Designing a nanobody against a phage tail assembly protein

The target is a phage tail assembly protein from unclassified Anaerocolumna.

Target sequence: MNEKEMTTTETVTKVHVIQFKAPYLFECMEYKEIDLSGLDDLSTDDLLTAENMYLKTGGTSINPETTLLYSLILAHIASDKPFEFFGKLPAKEAMKIKKEVYRFFYGRV

Starting nanobody, numbered sequentially along its chain: QVQLQESGGGLVQAGGSLRLSCAKSGRDEVMLVDGWFRQAPGKEREFVAAIFEAFDFKNYADSVKGRFTILRDKGMNTAYLQMNSLEPEDTAVYYCAAWFMFRATRRVGLFWGQGTQVTVSS

Co-folded model of the target and the binder:
Amino acid sequence: MNEKEMTTTETVTKVHVIQFKAPYLFECMEYKEIDLSGLDDLSTDDLLTAENMYLKTGGTSINPETTLLYSLILAHIASDKPFEFFGKLPAKEAMKIKKEVYRFFYGRV
Amino acid sequence: QVQLQESGGGLVQAGGSLRLSCAKSGRDEVMLVDGWFRQAPGKEREFVAAIFEAFDFKNYADSVKGRFTILRDKGMNTAYLQMNSLEPEDTAVYYCAAWFMFRATRRVGLFWGQGTQVTVSS
Repeated sequence: MNEKEMTTTETVTKVHVIQFKAPYLFECMEYKEIDLSGLDDLSTDDLLTAENMYLKTGGTSINPETTLLYSLILAHIASDKPFEFFGKLPAKEAMKIKKEVYRFFYGRV
Repeated sequence: QVQLQESGGGLVQAGGSLRLSCAKSGRDEVMLVDGWFRQAPGKEREFVAAIFEAFDFKNYADSVKGRFTILRDKGMNTAYLQMNSLEPEDTAVYYCAAWFMFRATRRVGLFWGQGTQVTVSS
């Protein structure tokens, strides 16, 4: 932990940034990462919206946050990326997003 | 203002086919999910099929798998429900639904059509 950044912004500035193993090409642009820091700004309404989309489209898990579909819905809501960005990700990168959403819900319980 | 209009319903014999259409309007909204639901007399509205635009991922209720196919035409901003091997228990009012994200606010909304009647006689 670097002491110069401890007291004011340390927990919010770099949290939820996922580094890709290799550059991801989307719409002729290269991406080396995705910033999911918007997870920290989600409201109750955002969570209920994601839950509603998941359940009303045939989702059956009692723990939606453990599913890939719910995780990608939240990642879309929490980022500046269009839904299409997530649809062609390499599988291992999509699984990092799923893990990050799971850690958002349970990582500090 | 997102508006959804269903068409293609009607009366059909058991074993027959129908194709429902859902025309959507909305210029500055981003389509996320197209869905079809139905409500039989005296029952709750139930899920039939959905397609996630970004993934071409389709999900179906167990009762319609293998008989119904959800389709979309992005150029016409239209979703379809192809219904084959229809049975009397498929009789219901069918509603299209769509989840949109508004570009300016990035808020997500769920919108419904008015419904179209499908009647399957034996």

All structures and binding effects here are computed rather than measured, and reflect how a structure prediction model judges the interface.

Problem 1. Binder Val108, in CDR3, only grazes target Thr49 and Met53. What does Val108 to Ile do?

Solution. Predicted binding is improved, and this design becomes the template, the best so far and the basis for the next round. Ile108 rests against target Thr49 and Ile77, while binder Val33 gains contact with target Met53. The extra carbon probably helps span a gap to the hydrophobic surface.

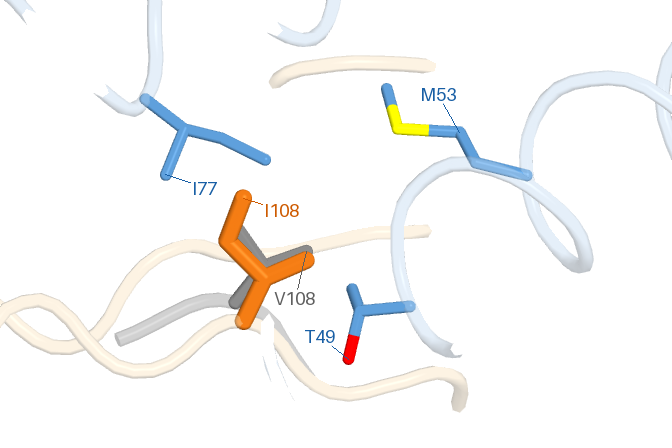
Val108 to Ile, with the old side chain gray, the new one orange and target Thr49, Met53 and Ile77 blue. Dashes in these pictures mark polar contacts in a single prediction; only those that persist from model to model count as bonds in the text.

Problem 2. Binder Ala50 touches target Thr57, binder Met101 brushes target His76, and binder Arg106 hydrogen-bonds to the backbone of target Ser79. How do Ala50 to Tyr, Met101 to Gln and Arg106 to Lys fare together?

Solution. Predicted binding is greatly reduced, so the template stays. The model cannot place the nanobody reliably. Tyrosine may crowd target Thr57, but this round isolates none of the replacements.

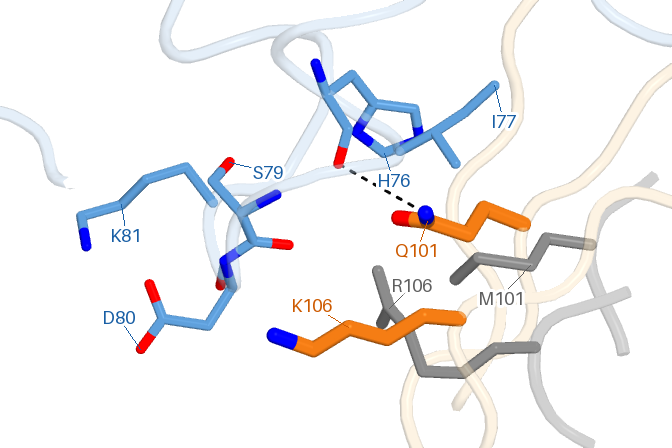
Arg106 to Lys and Met101 to Gln, with target His76, Ile77, Ser79 and Asp80.

Problem 3. Binder Phe55, in CDR2, lies against target Leu69, Leu72, Phe83, Phe86 and Gly87. What follows from Phe55 to Tyr?

Solution. By the model, the variant is far less likely to bind, and it is dropped. No dependable arrangement emerges. Tyrosine adds only a hydroxyl, which may be costly to bury in such a nonpolar patch.

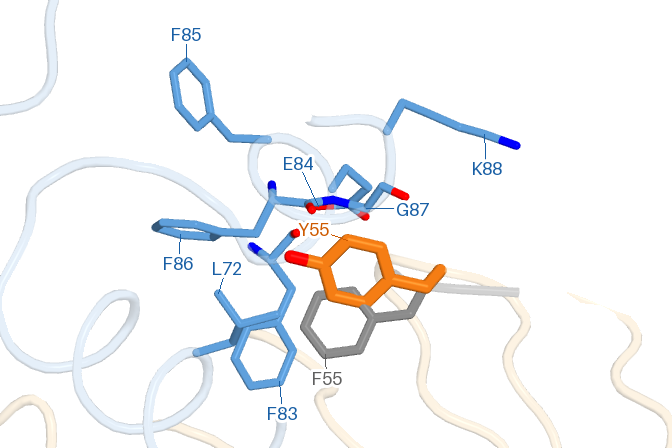
Phe55 to Tyr, with target Leu72, Phe83, Phe86 and Gly87.

Problem 4. Binder Ala50, in CDR2, sits against target Thr57. What is the effect of Ala50 to Ile?

Solution. Predicted binding is sharply reduced, and the template is kept. The docking becomes uncertain, perhaps because a space suited to a methyl group cannot hold a larger, branched side chain.

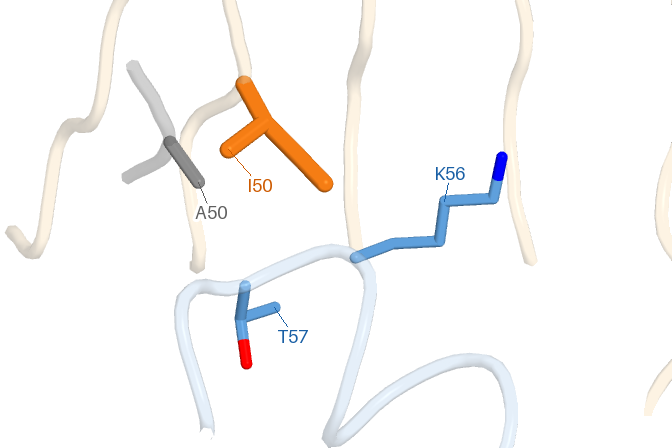
Ala50 to Ile, with target Lys56 and Thr57.

Problem 5. Binder Leu32, in CDR1, contacts target Met53, His76 and Phe83. Binder Phe52, in CDR2, contacts target Thr57, Leu69, Ile73 and Phe83. What happens with Leu32 to Met plus Phe52 to Ile?

Solution. Predicted binding is greatly improved, and both replacements carry forward. Met32 keeps leucine's partners, Ile52 retains only target Leu69 and Phe83, and binder Ala54 loses target Phe83. The contacts alone do not explain the gain. A flexible methionine and a smaller isoleucine may fit with less strain, though neither can be credited separately.

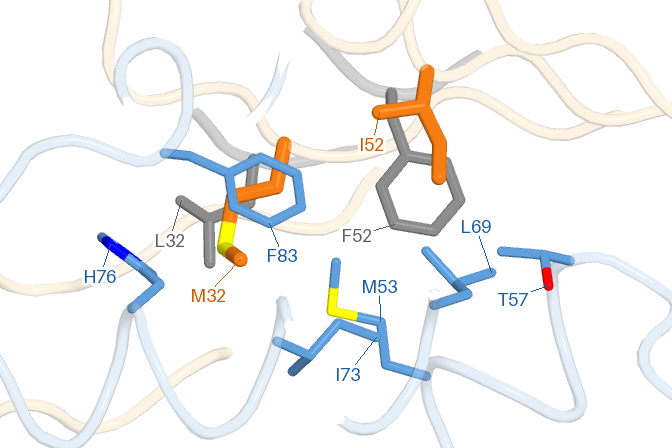
Phe52 to Ile and Leu32 to Met, with target Met53, Leu69, His76 and Phe83.

Problem 6. Binder Ile108 touches target Thr49 and Ile77. On this template, what does Ile108 to Val do?

Solution. The model finds binding far less likely, so isoleucine stays. Valine keeps target Thr49 but loses Ile77, supporting the idea that reach matters here.

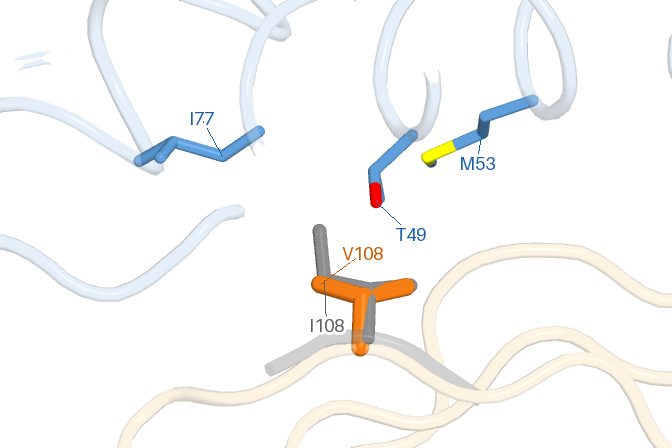
Ile108 to Val, with target Thr49, Met53 and Ile77.

Problem 7. Binder Ile52 meets target Leu69 and Phe83, while binder Trp99, in CDR3, covers target Asn52, Met53 and Lys56. What comes of Ile52 to Lys with Trp99 to Phe?

Solution. The pair greatly reduces predicted binding and is discarded. The model settles on no trustworthy complex. Lysine brings charge to a hydrophobic site and phenylalanine offers less surface than tryptophan, so either could be responsible.

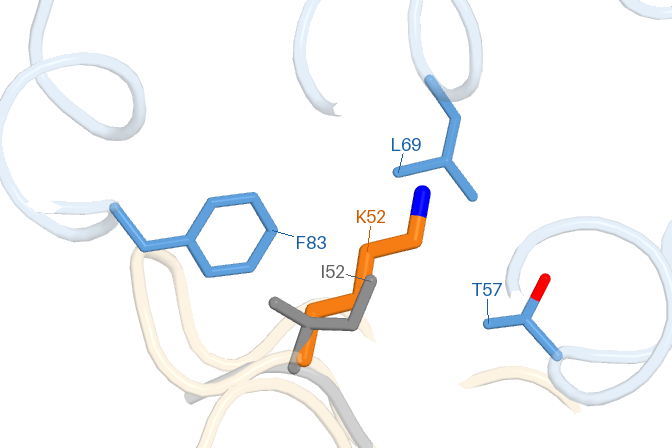
Ile52 to Lys, with target Thr57, Leu69 and Phe83.

Problem 8. Binder Phe55 still contacts target Leu69, Leu72, Phe83, Phe86 and Gly87. How does Phe55 to Trp fare?

Solution. Predicted binding is improved, and Trp55 joins the template. It keeps those partners except Leu69 and hydrogen-bonds to the backbone of target Phe83. Binder Val33 gains target Phe83, binder Phe57 gains target Thr57, and binder Ile52 loses target Leu69. The indole seems to supply a hydrophobic face along with a donor better placed than tyrosine's hydroxyl.

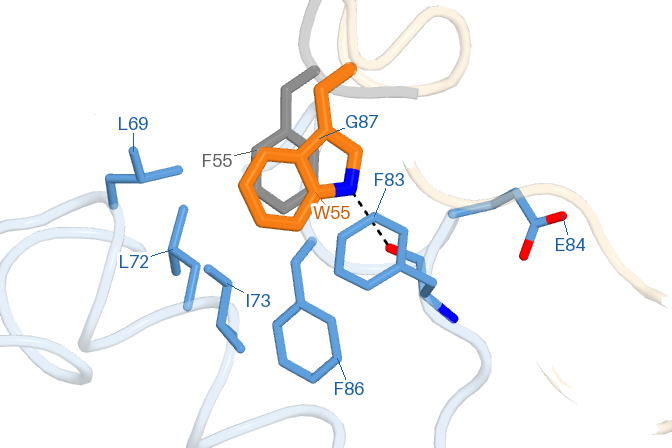
Phe55 to Trp, with target Leu69, Leu72, Phe83, Phe86 and Gly87.

Problem 9. Binder Asn59, in CDR2, hydrogen-bonds to the backbone of target Thr57 and Gly58. What does Asn59 to Met do?

Solution. This design is much less likely to bind, by the model, and Asn59 stays. Its position on the target is unresolved. Methionine cannot reproduce the amide's hydrogen bonds, which probably help anchor the loop.

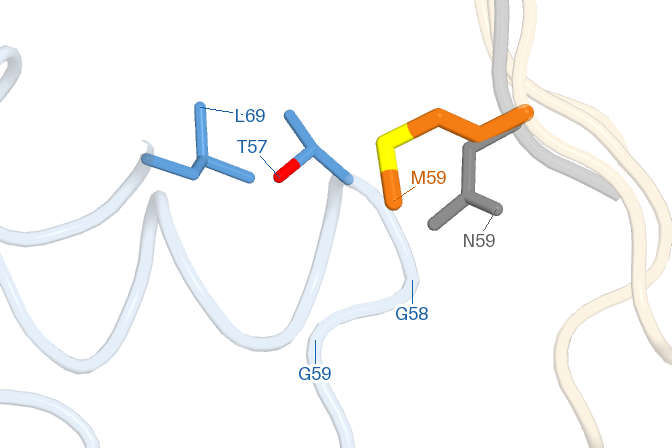
Asn59 to Met, with target Thr57, Gly58, Gly59 and Leu69.

Problem 10. Binder Asp56, in CDR2, has no consistent target partner. What is the effect of Asp56 to Asn?

Solution. Predicted binding is essentially unchanged, and the template stands. Asn56 just brushes target Lys88, suggesting a peripheral position where the charge matters little.

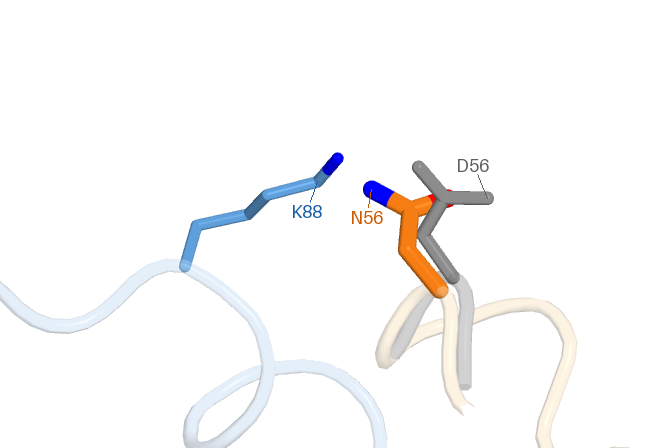
Asp56 to Asn, with target Lys88.

Problem 11. Binder Val33, in CDR1, touches target Thr57 and Phe83. Binder Trp55 contacts target Leu72, Phe83, Phe86 and Gly87 and makes its backbone hydrogen bond. What follows from Val33 to Gly with Trp55 to Ile?

Solution. Predicted binding is reduced, and neither is kept. Gly33 makes no lasting contact, and Ile55 holds only target Phe83 and Gly87, without the hydrogen bond. Neighbors rearrange, with binder Ile52 and Ile108 gaining target Met53 and binder Trp99 trading target Asn52 for Thr57. Lost hydrophobic bulk at either replaced position is a plausible cause.

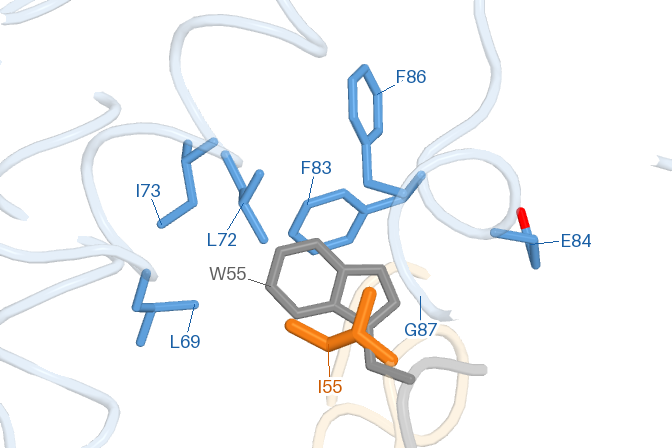
Trp55 to Ile, with target Leu72, Phe83, Phe86 and Gly87.

Problem 12. Binder Ile52 touches target Thr57 and Phe83, binder Phe57 in CDR2 touches target Thr57 and Leu69, and binder Arg106 bonds to the backbone of target Ser79. How do Ile52 to Asp, Phe57 to Val and Arg106 to Tyr fare?

Solution. Together they strongly reduce predicted binding, leaving the template as it is. No reliable contacts can be read. Burying a charge at position 52 may be costly, as suspected with lysine, but the other replacements could also contribute.

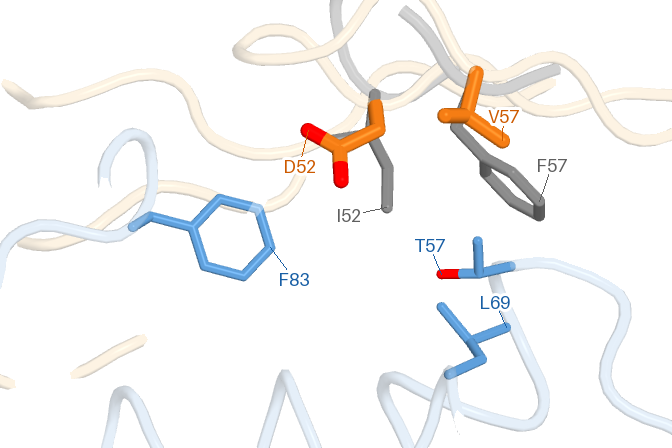
Ile52 to Asp and Phe57 to Val, with target Thr57, Leu69 and Phe83.

Problem 13. Binder Ile108 lies against target Thr49 and Ile77. What happens with Ile108 to Gln?

Solution. Binding becomes far less likely by the model, and Ile108 remains. Glutamine touches only target Thr49. Among other shifts, binder Val33 loses target Phe83, and binder Arg103 takes over from Arg106 at the backbone of target Ser79. Length alone seems insufficient, as target Ile77 apparently needs a nonpolar partner.

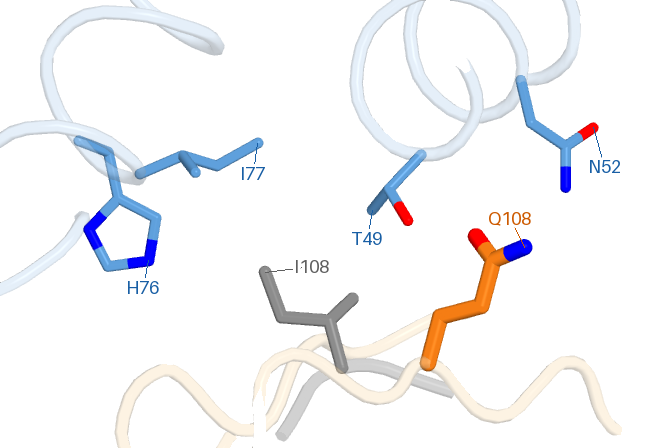
Ile108 to Gln, with target Thr49, Asn52, His76 and Ile77.

Problem 14. Binder Val33 contacts target Thr57 and Phe83. What does Val33 to Ile do?

Solution. Predicted binding is about the same, so the template keeps valine. Ile33 holds both partners, and it and binder Ile108 gain target Met53, while binder Phe57 loses target Thr57. These shifts may roughly cancel.

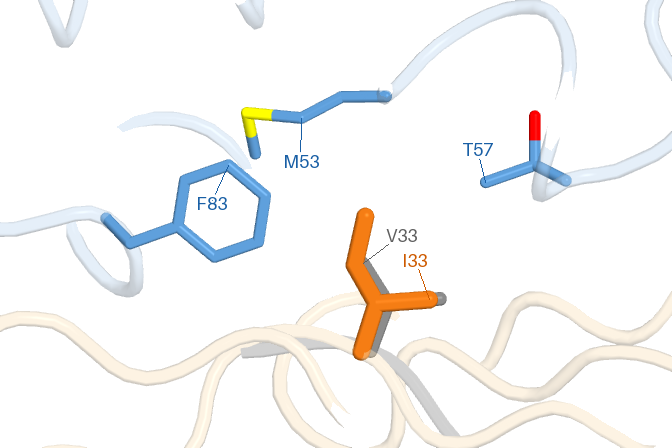
Val33 to Ile, with target Met53, Thr57 and Phe83.

Problem 15. Binder Val33 touches target Thr57 and Phe83, binder Asp56 lacks a regular partner, and binder Met101, in CDR3, rests on target His76. What comes of combining Val33 to Ile, Asp56 to Asn and Met101 to Gly?

Solution. Predicted binding is improved, and all three enter the template. Ile33 adds target Met53, Asn56 grazes target Lys88, and Gly101 has no stable contact. Binder Trp55 gains target Ile73 and binder Ile108 gains target Met53, while losses include the bond from binder Asn59 to target Gly58. The first two replacements are neutral individually, which points to glycine, perhaps by relaxing CDR3, or to a joint effect.

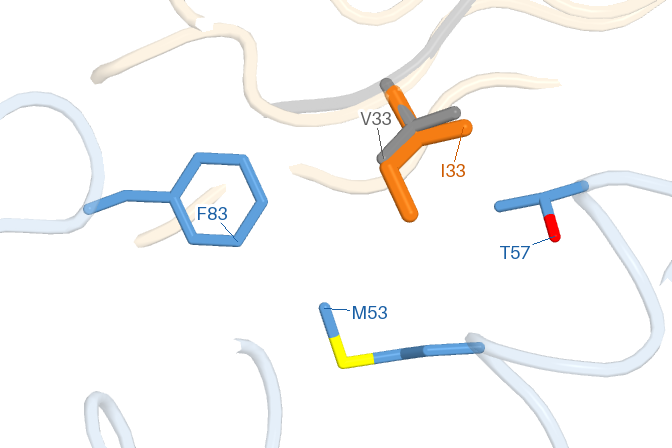
Val33 to Ile in this combination, with target Met53, Thr57 and Phe83.

Problem 16. Binder Met32, Ile33 and Ile52 all contact target Phe83. The first two also meet target Met53, and Ile33 reaches target Thr57. What follows from Met32 to His, Ile33 to Leu and Ile52 to Phe?

Solution. Predicted binding is greatly reduced, and the set is rejected. The model finds no convincing placement. Added polarity and altered shapes may disrupt this cluster, although the starting design accommodates Phe52 and no single replacement can be blamed.

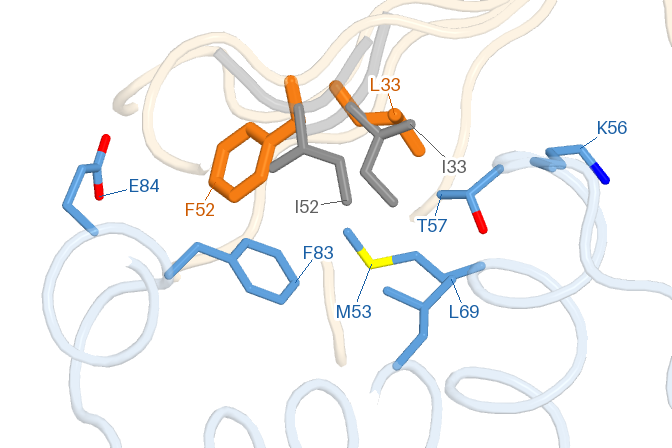
Ile33 to Leu and Ile52 to Phe, with target Met53, Thr57, Leu69 and Phe83.

Problem 17. Binder Ala50 still touches target Thr57. How does Ala50 to Pro fare?

Solution. The model rates it far less likely to bind, so alanine stays. The binding geometry is uncertain. Proline may distort the strand or, like isoleucine and possibly tyrosine, fit poorly in a tight space.

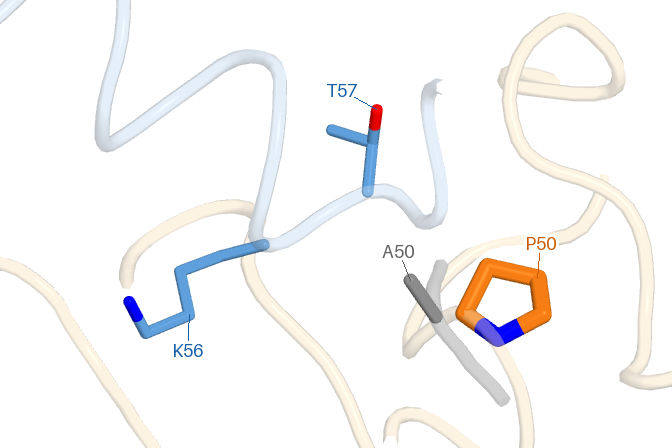
Ala50 to Pro, with target Lys56 and Thr57.

The best design overall comes from round 15, with a confidently modelled interface and predicted binding greatly improved over the start. It carries Leu32 to Met, Val33 to Ile, Phe52 to Ile, Phe55 to Trp, Asp56 to Asn, Met101 to Gly and Val108 to Ile.

Final sequence: QVQLQESGGGLVQAGGSLRLSCAKSGRDEVMMIDGWFRQAPGKEREFVAAIIEAWNFKNYADSVKGRFTILRDKGMNTAYLQMNSLEPEDTAVYYCAAWFGFRATRRIGLFWGQGTQVTVSS

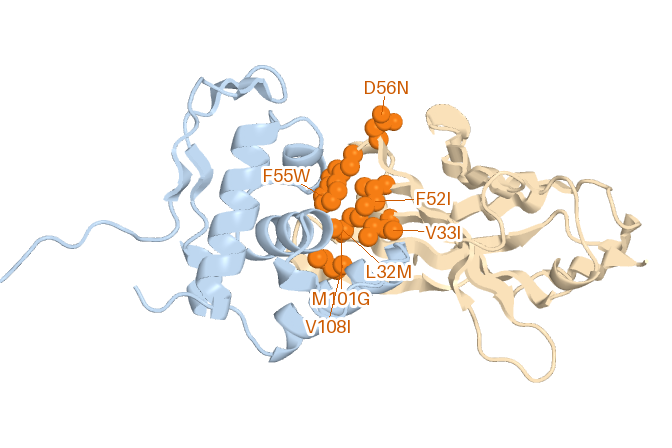
The final complex, with the target pale blue, the binder pale orange and side chains that differ from the start as orange spheres.

The predictions favor a binder that covers the target's hydrophobic helical face with closely fitted nonpolar side chains. Binder Met32, Ile33 and Ile52 gather around target Phe83. Binder position 55 prefers tryptophan, which combines broad packing with a backbone hydrogen bond, and position 108 prefers a hydrophobic side chain long enough to reach target Ile77. Binder position 50 favors small alanine and position 59 a hydrogen-bonding asparagine, both facing target Thr57. Binder Phe37, Trp99 and Trp112 surround target Lys56, though none is tested alone, while binder position 56 accepts aspartate or asparagine.

On the binder, the predictions argue against bulk or proline at 50, tyrosine at 55, methionine at 59, and shorter or polar residues at 108. Charge at 52 and shrinking both 33 and 55 also look unfavorable, though that evidence comes only from combined replacements.